Biochemist: Which surface does this minibinder cover on the PRC-barrel domain-containing protein from Pyrococcus kukulkanii?

The target is MKVRASRLRDKRVVTTAGLVLGEVYDILVDEKNGDVVAFLVDPTDEAKRILRPEKDGLLVVPSHTFVSVGDVLVIDHNSYLAHMHKLGKVVSNVL

The starting design is MSRLIRLRRLEERLAAAGVTDVGVLLWTEPDGRPRALILVRRRAPDGRPVFRPFSLDRGRALEAEVTVDDPDDPRLEARARAAWERYRA

Predicted starting complex, target first:
């Protein structure tokens, strides 16, 4: 799997459960070693009903949830939701 | 001081320093982790793109070069990994 970063921008992001998170807006890189730390995702309205974005309106998707990239970027659903739950960023629909 | 930077901002900083054609090659380690190598593109005399790994620590391109016409080239990962391992050694 090989992709230029410029071709990652605007790529659709989906989870393994079929939830469409949005499109890749940017990438967070560790400037000391070049590692990809996270994908910054411009969320869909559906995603925002479930997940609370950061102040800038983006979802931070940690690289450890990465599964694959092709026509879309695939994220492990359970790993990502657990991550967001620990951060208190899962929106409750009960109230 | 943050160790993390957005790729868009890194590209802006490099452009201000005269480094205008930056790419990131994403590949998967055998353990499934994604890795990135920041590459600076230039054109060879024959017009084909040539990529050099960029060292963030040193603020400059390394001497090793990776020649690719196409980011979907199946050899790109092996070449980029070899360049990265040479840099890290």
């Amino acid at each position: 799997m090989k992709v230029r970063a410029s071709r990652l921008r605007d790529k659709r992001v989906v989870t393994t459960a079929g939830l469409v998170l949005g499109e890749v807006y940017d990438i967070l890189v560790d400037e000391k070693n070049g590692d990809v730390v996270a994908f910054l995702v411009d969320p869909t309205d559906e995603a925002k009903r479930i997940l609370r974005p950061e102040k800038d309106g983006l979802l931070v998707v940690p690289s450890h949830t990465f599964v694959s990239v092709g026509d879309v970027l695939v994220i492990d659903h359970n790993s990502y939701l657990a991550h967001m739950h620990k951060l208190g960023k899962v929106v409750s629909n009960v109230l | 001081m943050s160790r993390l930077i957005r790729l868009r901002r890194l590209e802006e900083r490099l452009a201000a320093a005269g480094v205008t054609d930056v790419g990131v090659l994403l590949w998967t380690e055998p353990d499934g982790r994604p890795r990135a190598l920041i590459l600076v593109r230039r054109r060879a005399p024959d017009g084909r793109p040539v990529f050099r790994p960029f060292s963030l620590d040193r603020g400059r391109a390394l001497e090793a070069e990776v020649t690719v016409d196409d980011p979907d080239d199946p050899r790109l990962e092996a070449r980029a990994r070899a360049a990265w391992e040479r840099y890290r050694a």

Structural biologist: It pairs backbone to backbone with two target strands, around Val3 and around Ile27 and Val29. It also covers the loop from Glu31 to Val36 and reaches Ser63 and Phe66. Structures and binding effects here may be plausible, but all are computed, not measured.

Biochemist: Take L7E+W27M+E77W. Binder Leu7 packs against target Ile27 and hydrogen-bonds through its backbone to Asp26 and Ile27. Trp27 grazes target Met1, and Glu77 rests on Lys2.

Structural biologist: Predicted binding is weaker, and no reliable pose emerges. A carboxylate beside target Ile27 and Asp26 could be unwelcome, though any of the edits might be responsible.

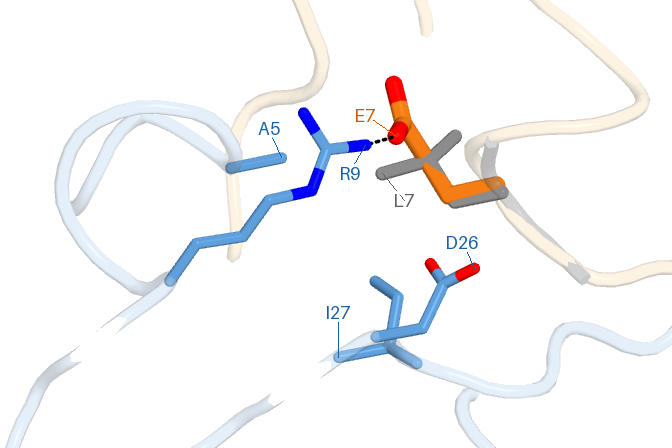
L7E with target Ala5, Arg9, Asp26 and Ile27, showing the old side chain in gray, the new in orange and target residues in blue. In every panel, a dashed line is a polar contact in that particular model; the description keeps to bonds found in a majority of the models.

Biochemist: What about I5F+R35H+L56Y? Binder Ile5 pairs with target Val29 and, like Leu56, touches Glu31. Arg35 forms a salt bridge with target Asp35.

Structural biologist: This variant ranks below the start, with its placement uncertain. Bulky rings might crowd target Glu31, but that is conjecture.

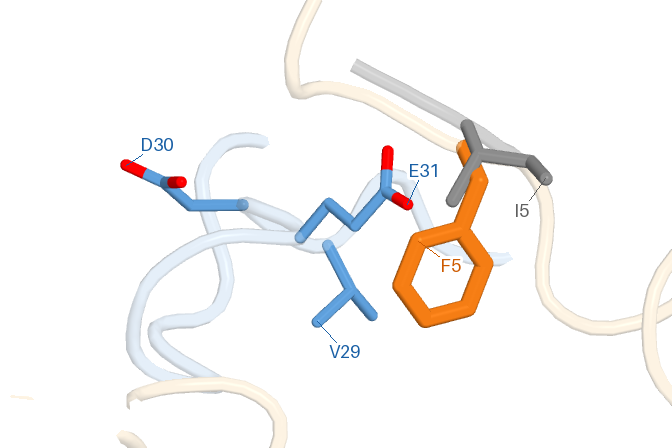
I5F with target Val29, Asp30 and Glu31.

Biochemist: E11D+L56S+P74Q shortens binder Glu11, which bridges to target Arg9, and removes Leu56 from Glu31. Pro74 has no lasting partner.

Structural biologist: Predicted affinity falls. Again the model settles on no dependable pose, so contacts cannot tell us why.

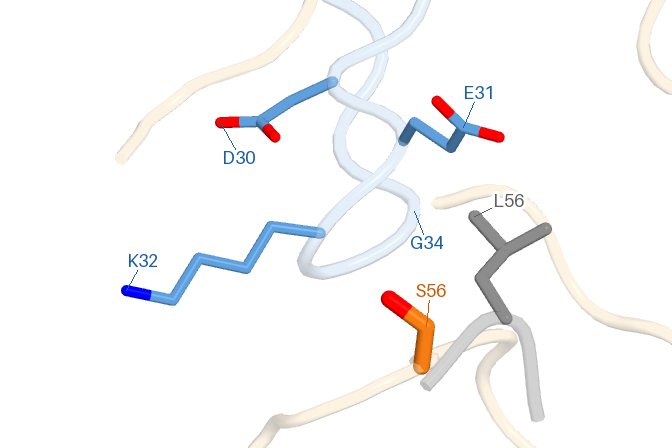
L56S with target Asp30, Glu31, Lys32 and Gly34.

Biochemist: And A36I+R41E+F54Y? Binder Ala36 skims target Gly34 and Val36, Arg41 sits near the like-charged Arg4, and Phe54 makes no steady contact.

Structural biologist: Predicted binding is much stronger, making this the running best. The pose shifts: Ile36 packs against target Val29 and Gly34 and pairs with the Gly34 backbone, while Glu41 hydrogen-bonds to the Met1 backbone. Tyr54 stays clear, and binder Leu26 gains target Leu8 and Phe39. Fuller packing and relief of charge repulsion probably both contribute.

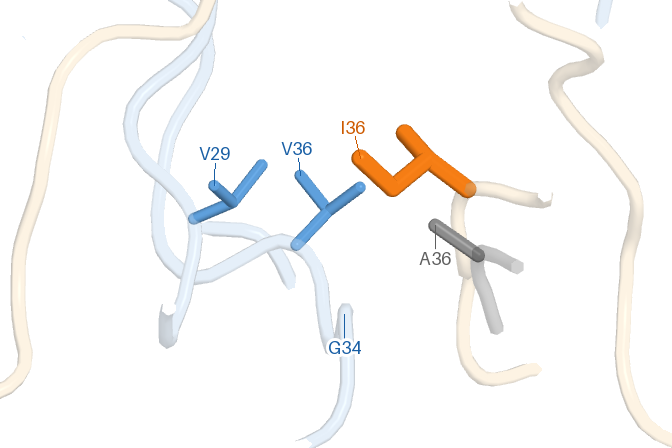
A36I with target Val29, Gly34 and Val36.

Biochemist: From there, R13A+E41N+L76Y? Binder Arg13 bridges to target Glu31, Glu41 holds Met1, and Leu76 leans on Val3.

Structural biologist: It ranks lower than the running best. Ala13 and Asn41 lose their partners, and Tyr76 lies against target Lys2 instead. Giving up both polar contacts may be the cost.

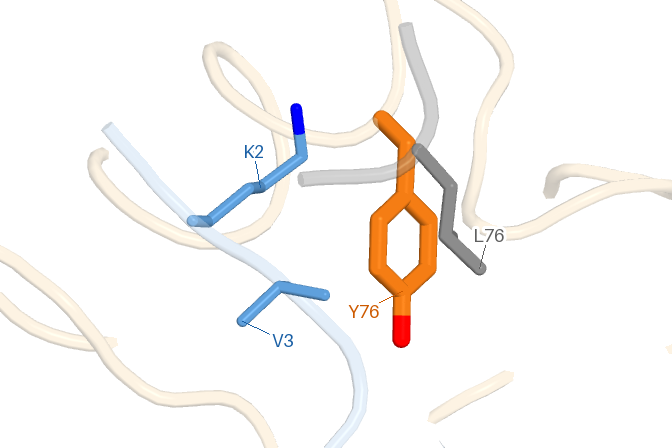
L76Y with target Lys2 and Val3.

Biochemist: In L4K+L10S+P74I, binder Leu4 starts on target Leu28 and Val37, Leu10 brushes Val29, and Pro74 is away from the interface.

Structural biologist: Predicted affinity drops. Lys4 keeps the same neighbors, but a charge probably suits them less well. Ser10 and Ile74 make no stable contact, and binder Arg8 loses its salt bridge to target Asp26.

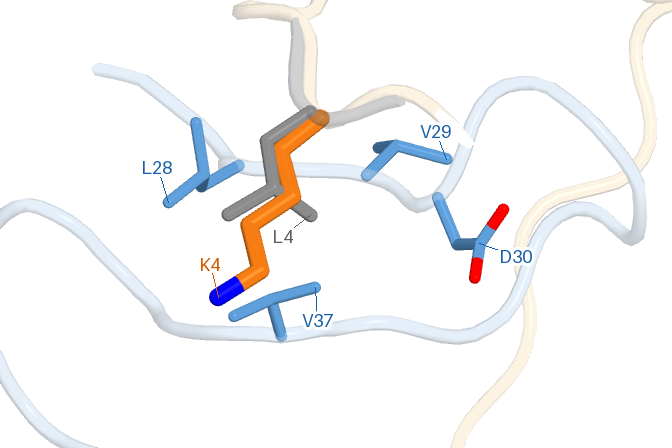
L4K with target Leu28, Val29, Asp30 and Val37.

Biochemist: How does E11R+L39V+P71V fare? Binder Glu11 pairs with target Arg9, Pro71 touches Met1, and Leu39 has no regular partner.

Structural biologist: Predicted binding weakens. None of the new residues holds the target, and binder Leu26 leaves target Phe39. Arg11 may be repelled by target Arg9.

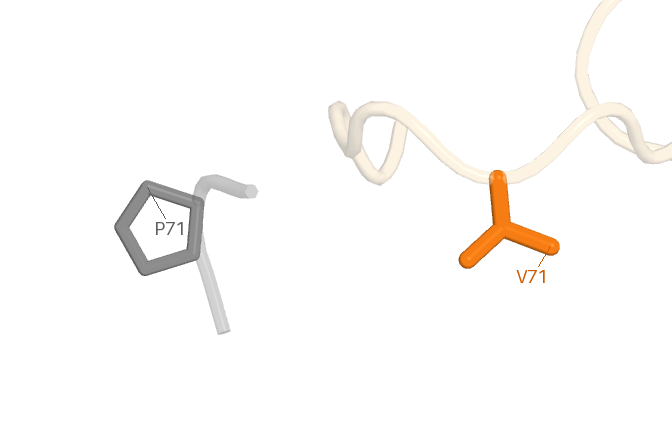
P71V, with the old binder laid onto the new pose and no target residue near enough to draw.

Biochemist: L7Y+L39E+D73G changes binder Leu7, on target Asp26 and Ile27, along with noncontacting Leu39 and Asp73, which only grazes Arg4.

Structural biologist: The variant ranks far lower and has no trustworthy pose. Both replacements of Leu7 accompany that uncertainty, suggesting that leucine fits well, although Glu39 could also disturb the binder's fold.

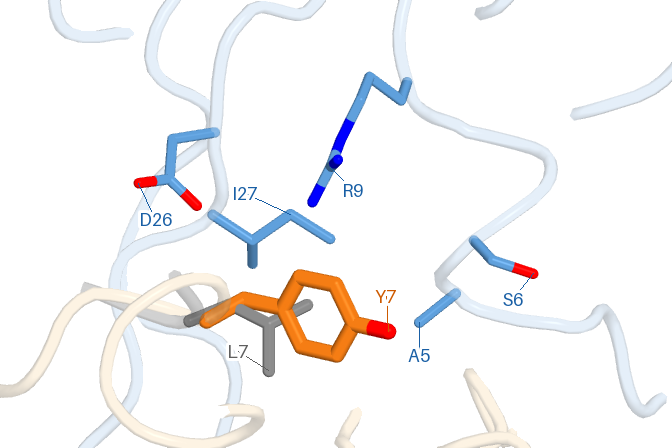
L7Y with target Ala5, Ser6, Arg9, Asp26 and Ile27.

Biochemist: What of L10P+R35Q+L76A? Binder Leu10 is just within reach of target Val29, Arg35 bridges to Asp35, and Leu76 meets Val3.

Structural biologist: Predicted affinity falls sharply, and the binder shifts. Gln35 still hydrogen-bonds to target Asp35, Ala76 loses contact, and Pro10 skims Ala5. Proline may distort the first helix, where binder Leu7 and Arg8 both shed contacts.

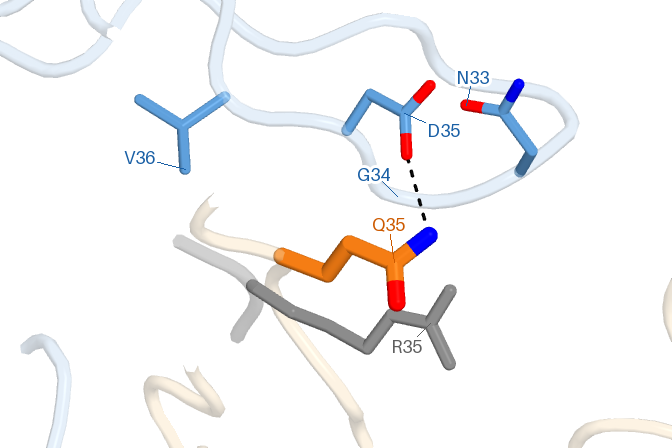
R35Q with target Asn33, Gly34, Asp35 and Val36.

Biochemist: Then L4F+I5L+F51L? Binder Leu4 covers target Leu28 and Val37, Ile5 pairs with Val29 and touches Glu31, and Phe51 rests on Val3.

Structural biologist: Predicted binding is about the same, so the running best stands. Phe4 adds target Asp30, Leu5 preserves the old contacts, and Leu51 only brushes Met1 and Val3. These hydrophobic swaps seem tolerated, or else they offset one another.

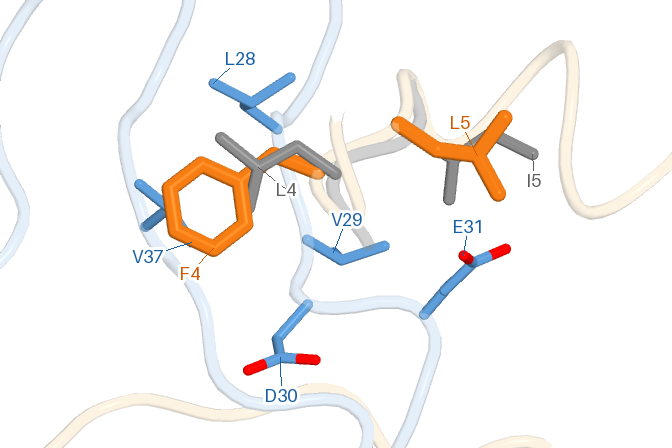
L4F and I5L with target Leu28, Val29, Asp30, Glu31 and Val37.

Biochemist: Consider R8H+P34E+D57Y. Binder Arg8 bridges to target Asp26 and bonds to the Tyr25 backbone. Pro34 packs against Val36, Phe39, Ser63 and Phe66, and Asp57 makes a backbone bond with Lys32.

Structural biologist: That ranks much lower. His8 hydrogen-bonds to target Asp26 without the salt bridge, Glu34 retains only Val36, and Tyr57 scarcely reaches Lys32. Losing the charge pair and putting an acid by an aromatic patch are both likely penalties.

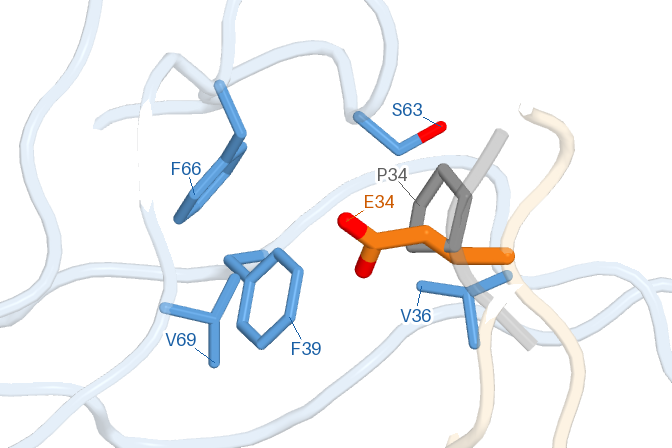
P34E with target Val36, Phe39, Ser63, Phe66 and Val69.

Biochemist: L4W+R35H+L56H revisits binder Leu4 on target Leu28 and Val37, Arg35 on Asp35, and Leu56 on Glu31.

Structural biologist: Predicted binding is weaker. Trp4 has the same partners as Phe4 did, His56 stays on target Glu31, and His35 touches Asp35 without a salt bridge. That may matter, as may the loss of packing on target Val3.

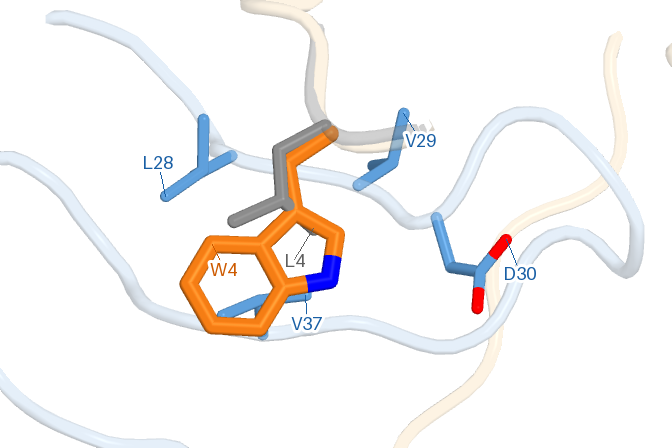
L4W with target Leu28, Val29, Asp30 and Val37.

Biochemist: And R13K+P34V+I36L? Binder Arg13 pairs with target Glu31, Pro34 lies on the Phe39 and Phe66 patch, and Ile36 meets Val29 and Gly34.

Structural biologist: Predicted affinity declines. Lys13 keeps the bridge, but Val34 loses target Phe39, and Leu36 packs on Val36 in place of Val29 and Gly34. Shape seems to count here as well as hydrophobicity.

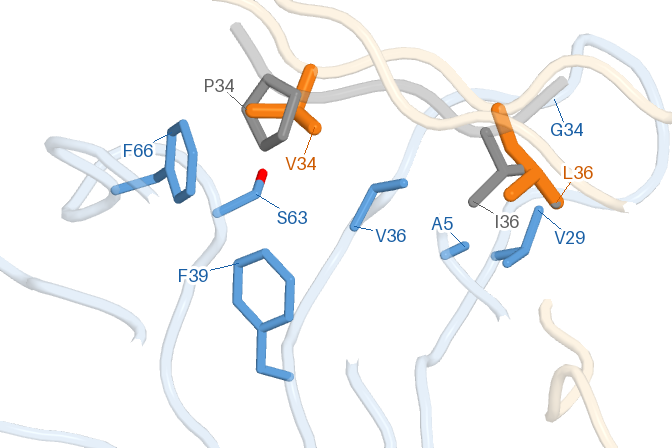
P34V and I36L with target Ala5, Val29, Gly34, Val36, Phe39, Ser63 and Phe66.

Biochemist: L10I+I36A+R43M takes binder Ile36 off target Val29 and Gly34. Leu10 and Arg43 make only glancing contact, with Val29 and Met1 respectively.

Structural biologist: It ranks lower. The pose moves, Ala36 touches only target Val36, and Ile10 and Met43 have no partners. Binder Leu26 and Pro34 both leave target Phe39, which hints that Ile36 helps seat its neighbors.

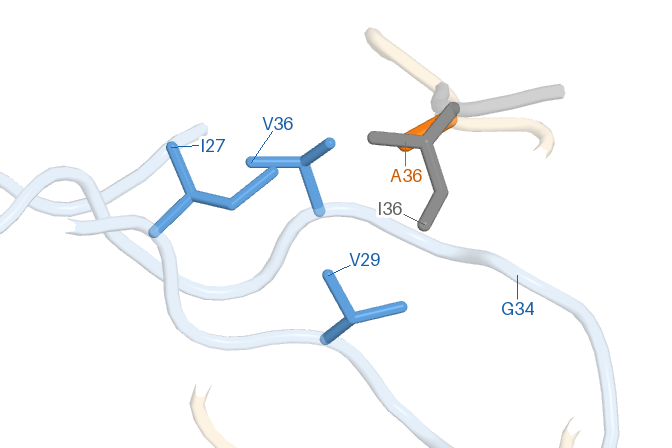
I36A with target Ile27, Val29, Gly34 and Val36.

Biochemist: What happens with G23Y+L26F+L56V? Binder Gly23 hardly reaches target Met1 and Val3, Leu26 sits on Leu8, Phe39 and Val69, and Leu56 touches Glu31.

Structural biologist: Predicted affinity rises, and this becomes the running best. In a shifted pose, Tyr23 lies along target Lys2, Val3 and Arg4, hydrogen-bonding to Arg4. Phe26 adds Val3, Phe66 and a backbone bond to Met1, while Val56 loses contact. The rings probably fill space that was underused.

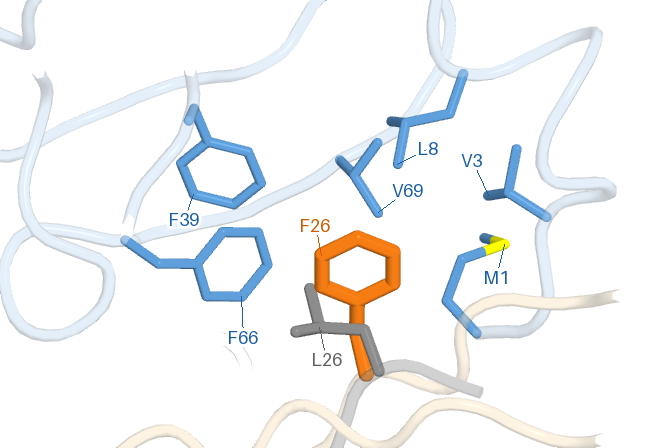
L26F with target Met1, Val3, Leu8, Phe39, Phe66 and Val69, the old binder laid onto the new pose.

Biochemist: On that design, A15E+V24I+V66I? Binder Val24 pairs with target Val3 and packs against Leu8. Ala15 and Val66 are off the interface.

Structural biologist: Predicted binding is stronger, so these edits carry forward. Ile24 keeps the same partners, and Glu15 and Ile66 gain none. Binder Ser2 picks up a hydrogen bond to target Asp30 as Leu7 loses one to Asp26. The contacts do not really explain the gain.

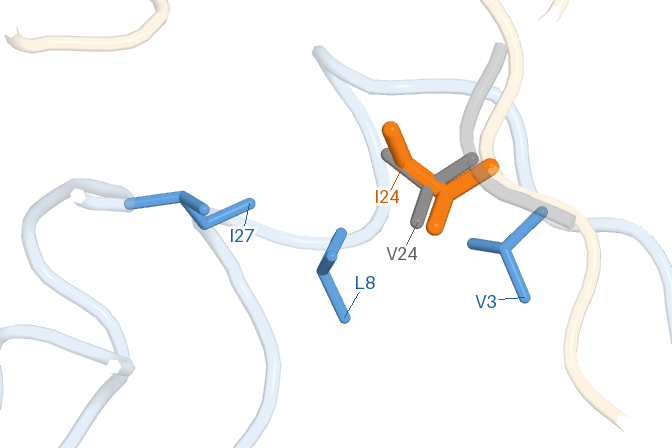
V24I with target Val3, Leu8 and Ile27.

Biochemist: In S2L+R6K+Y23V, binder Ser2 has that bond to target Asp30. Arg6 touches Asp26 and Leu40 and bridges to Asp56, while Tyr23 spans Lys2 to Arg4.

Structural biologist: Predicted affinity falls steeply, with a change of pose. Leu2 merely touches target Asp30, Lys6 meets Leu28 and Leu40 but misses Asp56, and Val23 keeps only Arg4. Arginine's reach and tyrosine's breadth may both be missed.

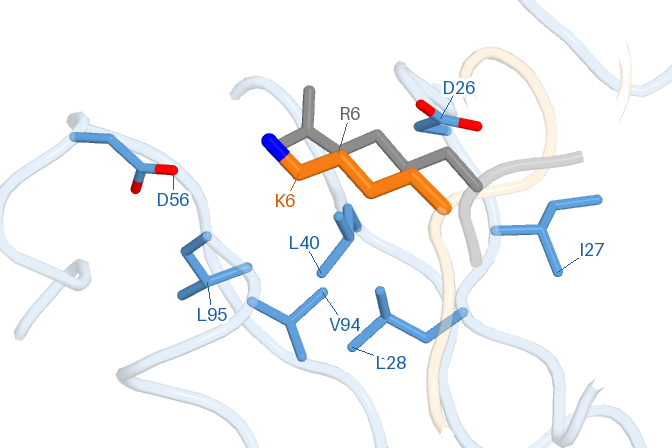
R6K with target Asp26, Ile27, Leu28, Leu40, Asp56, Val94 and Leu95.

Biochemist: How about L4S+R6Y+S55A? Binder Leu4 now rests on target Asp30 and Val37, Arg6 bridges to Asp56, and Ser55 grazes Asn33.

Structural biologist: The variant ranks lower, and the binder slides. Ser4 touches only target Leu28, and Ala55 is free. Tyr6 covers Asp26, Leu28 and Leu40 but cannot form the salt bridge, whose loss again looks costly.

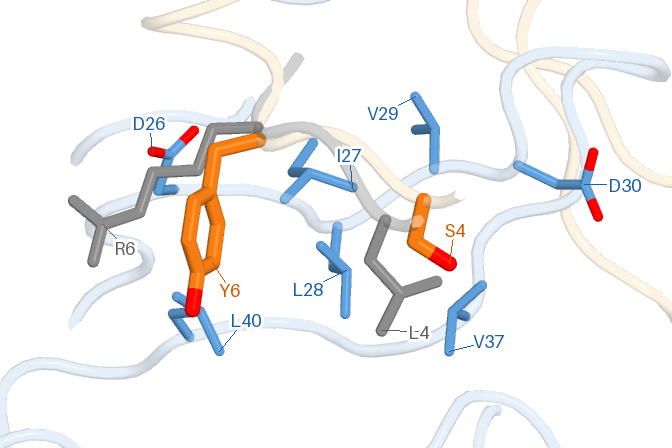
R6Y and L4S with target Asp26, Ile27, Leu28, Val29, Asp30, Val37 and Leu40.

Biochemist: And E11I+I24V+P71Q? Binder Glu11 bridges to target Arg9, Ile24 contacts Val3 and Leu8, and Pro71 bonds through its backbone to Lys2.

Structural biologist: Predicted affinity is essentially unchanged, and the running best stays. Ile11 trades the bridge for packing on target Ala5, Val24 loses Leu8, and Gln71 adds a hydrogen bond to Lys2. Gains and losses may cancel, so the Glu11 bridge looks replaceable.

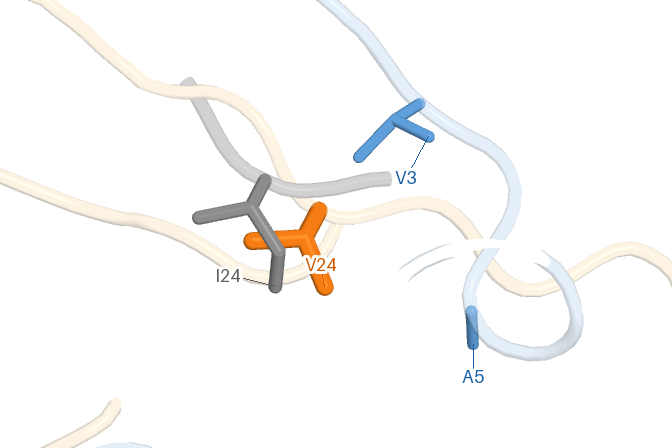
I24V with target Val3 and Ala5, the old binder laid onto the new pose.

Biochemist: Which design is best overall?

Structural biologist: The one carrying A36I+R41E+F54Y, G23Y+L26F+L56V and A15E+V24I+V66I. It ranks far above the start, and its interface is predicted with confidence.

Its sequence is MSRLIRLRRLEERLEAAGVTDVYILFWTEPDGRPRILILVERRAPDGRPVFRPYSVDRGRALEAEITVDDPDDPRLEARARAAWERYRA

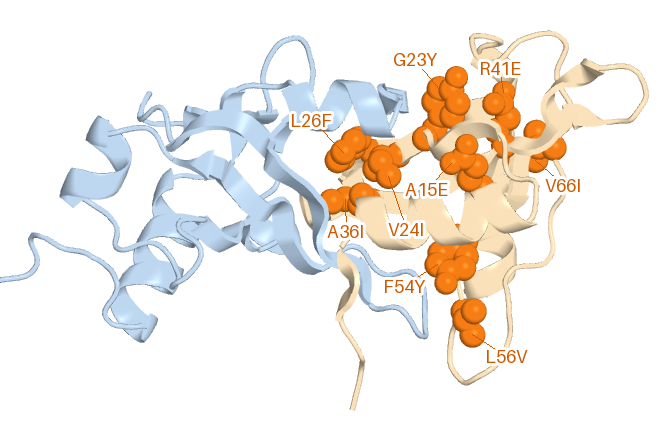
The final complex, with the target pale blue, the binder pale orange and side chains that differ from the start as orange spheres.

Biochemist: So what does this target want from a binder?

Structural biologist: The predictions favor backbone pairing along both target strands, from binder Ile5 and Leu7 on one side and Val22, Ile24 and Phe26 on the other. Between them, they favor close hydrophobic packing: Phe26 against target Val3, Leu8, Phe39, Phe66 and Val69, with Pro34 on Phe66 and Ile36, in the final pose, on Val36, Phe39 and Phe66. Binder Tyr23 covers target Lys2 to Arg4, and position 4 suits leucine or phenylalanine.

Around the rim, they favor binder Arg6 and Arg8 facing target Asp56 and Asp26, and a positive charge at 13 facing Glu31. They argue against replacing Leu7, shrinking Tyr23 or Ile36, adding charge at 4 or 34, putting proline in the first helix, and placing arginine at 11 or 41, near target arginines. Since the edits always come in groups, each of these preferences is an inference.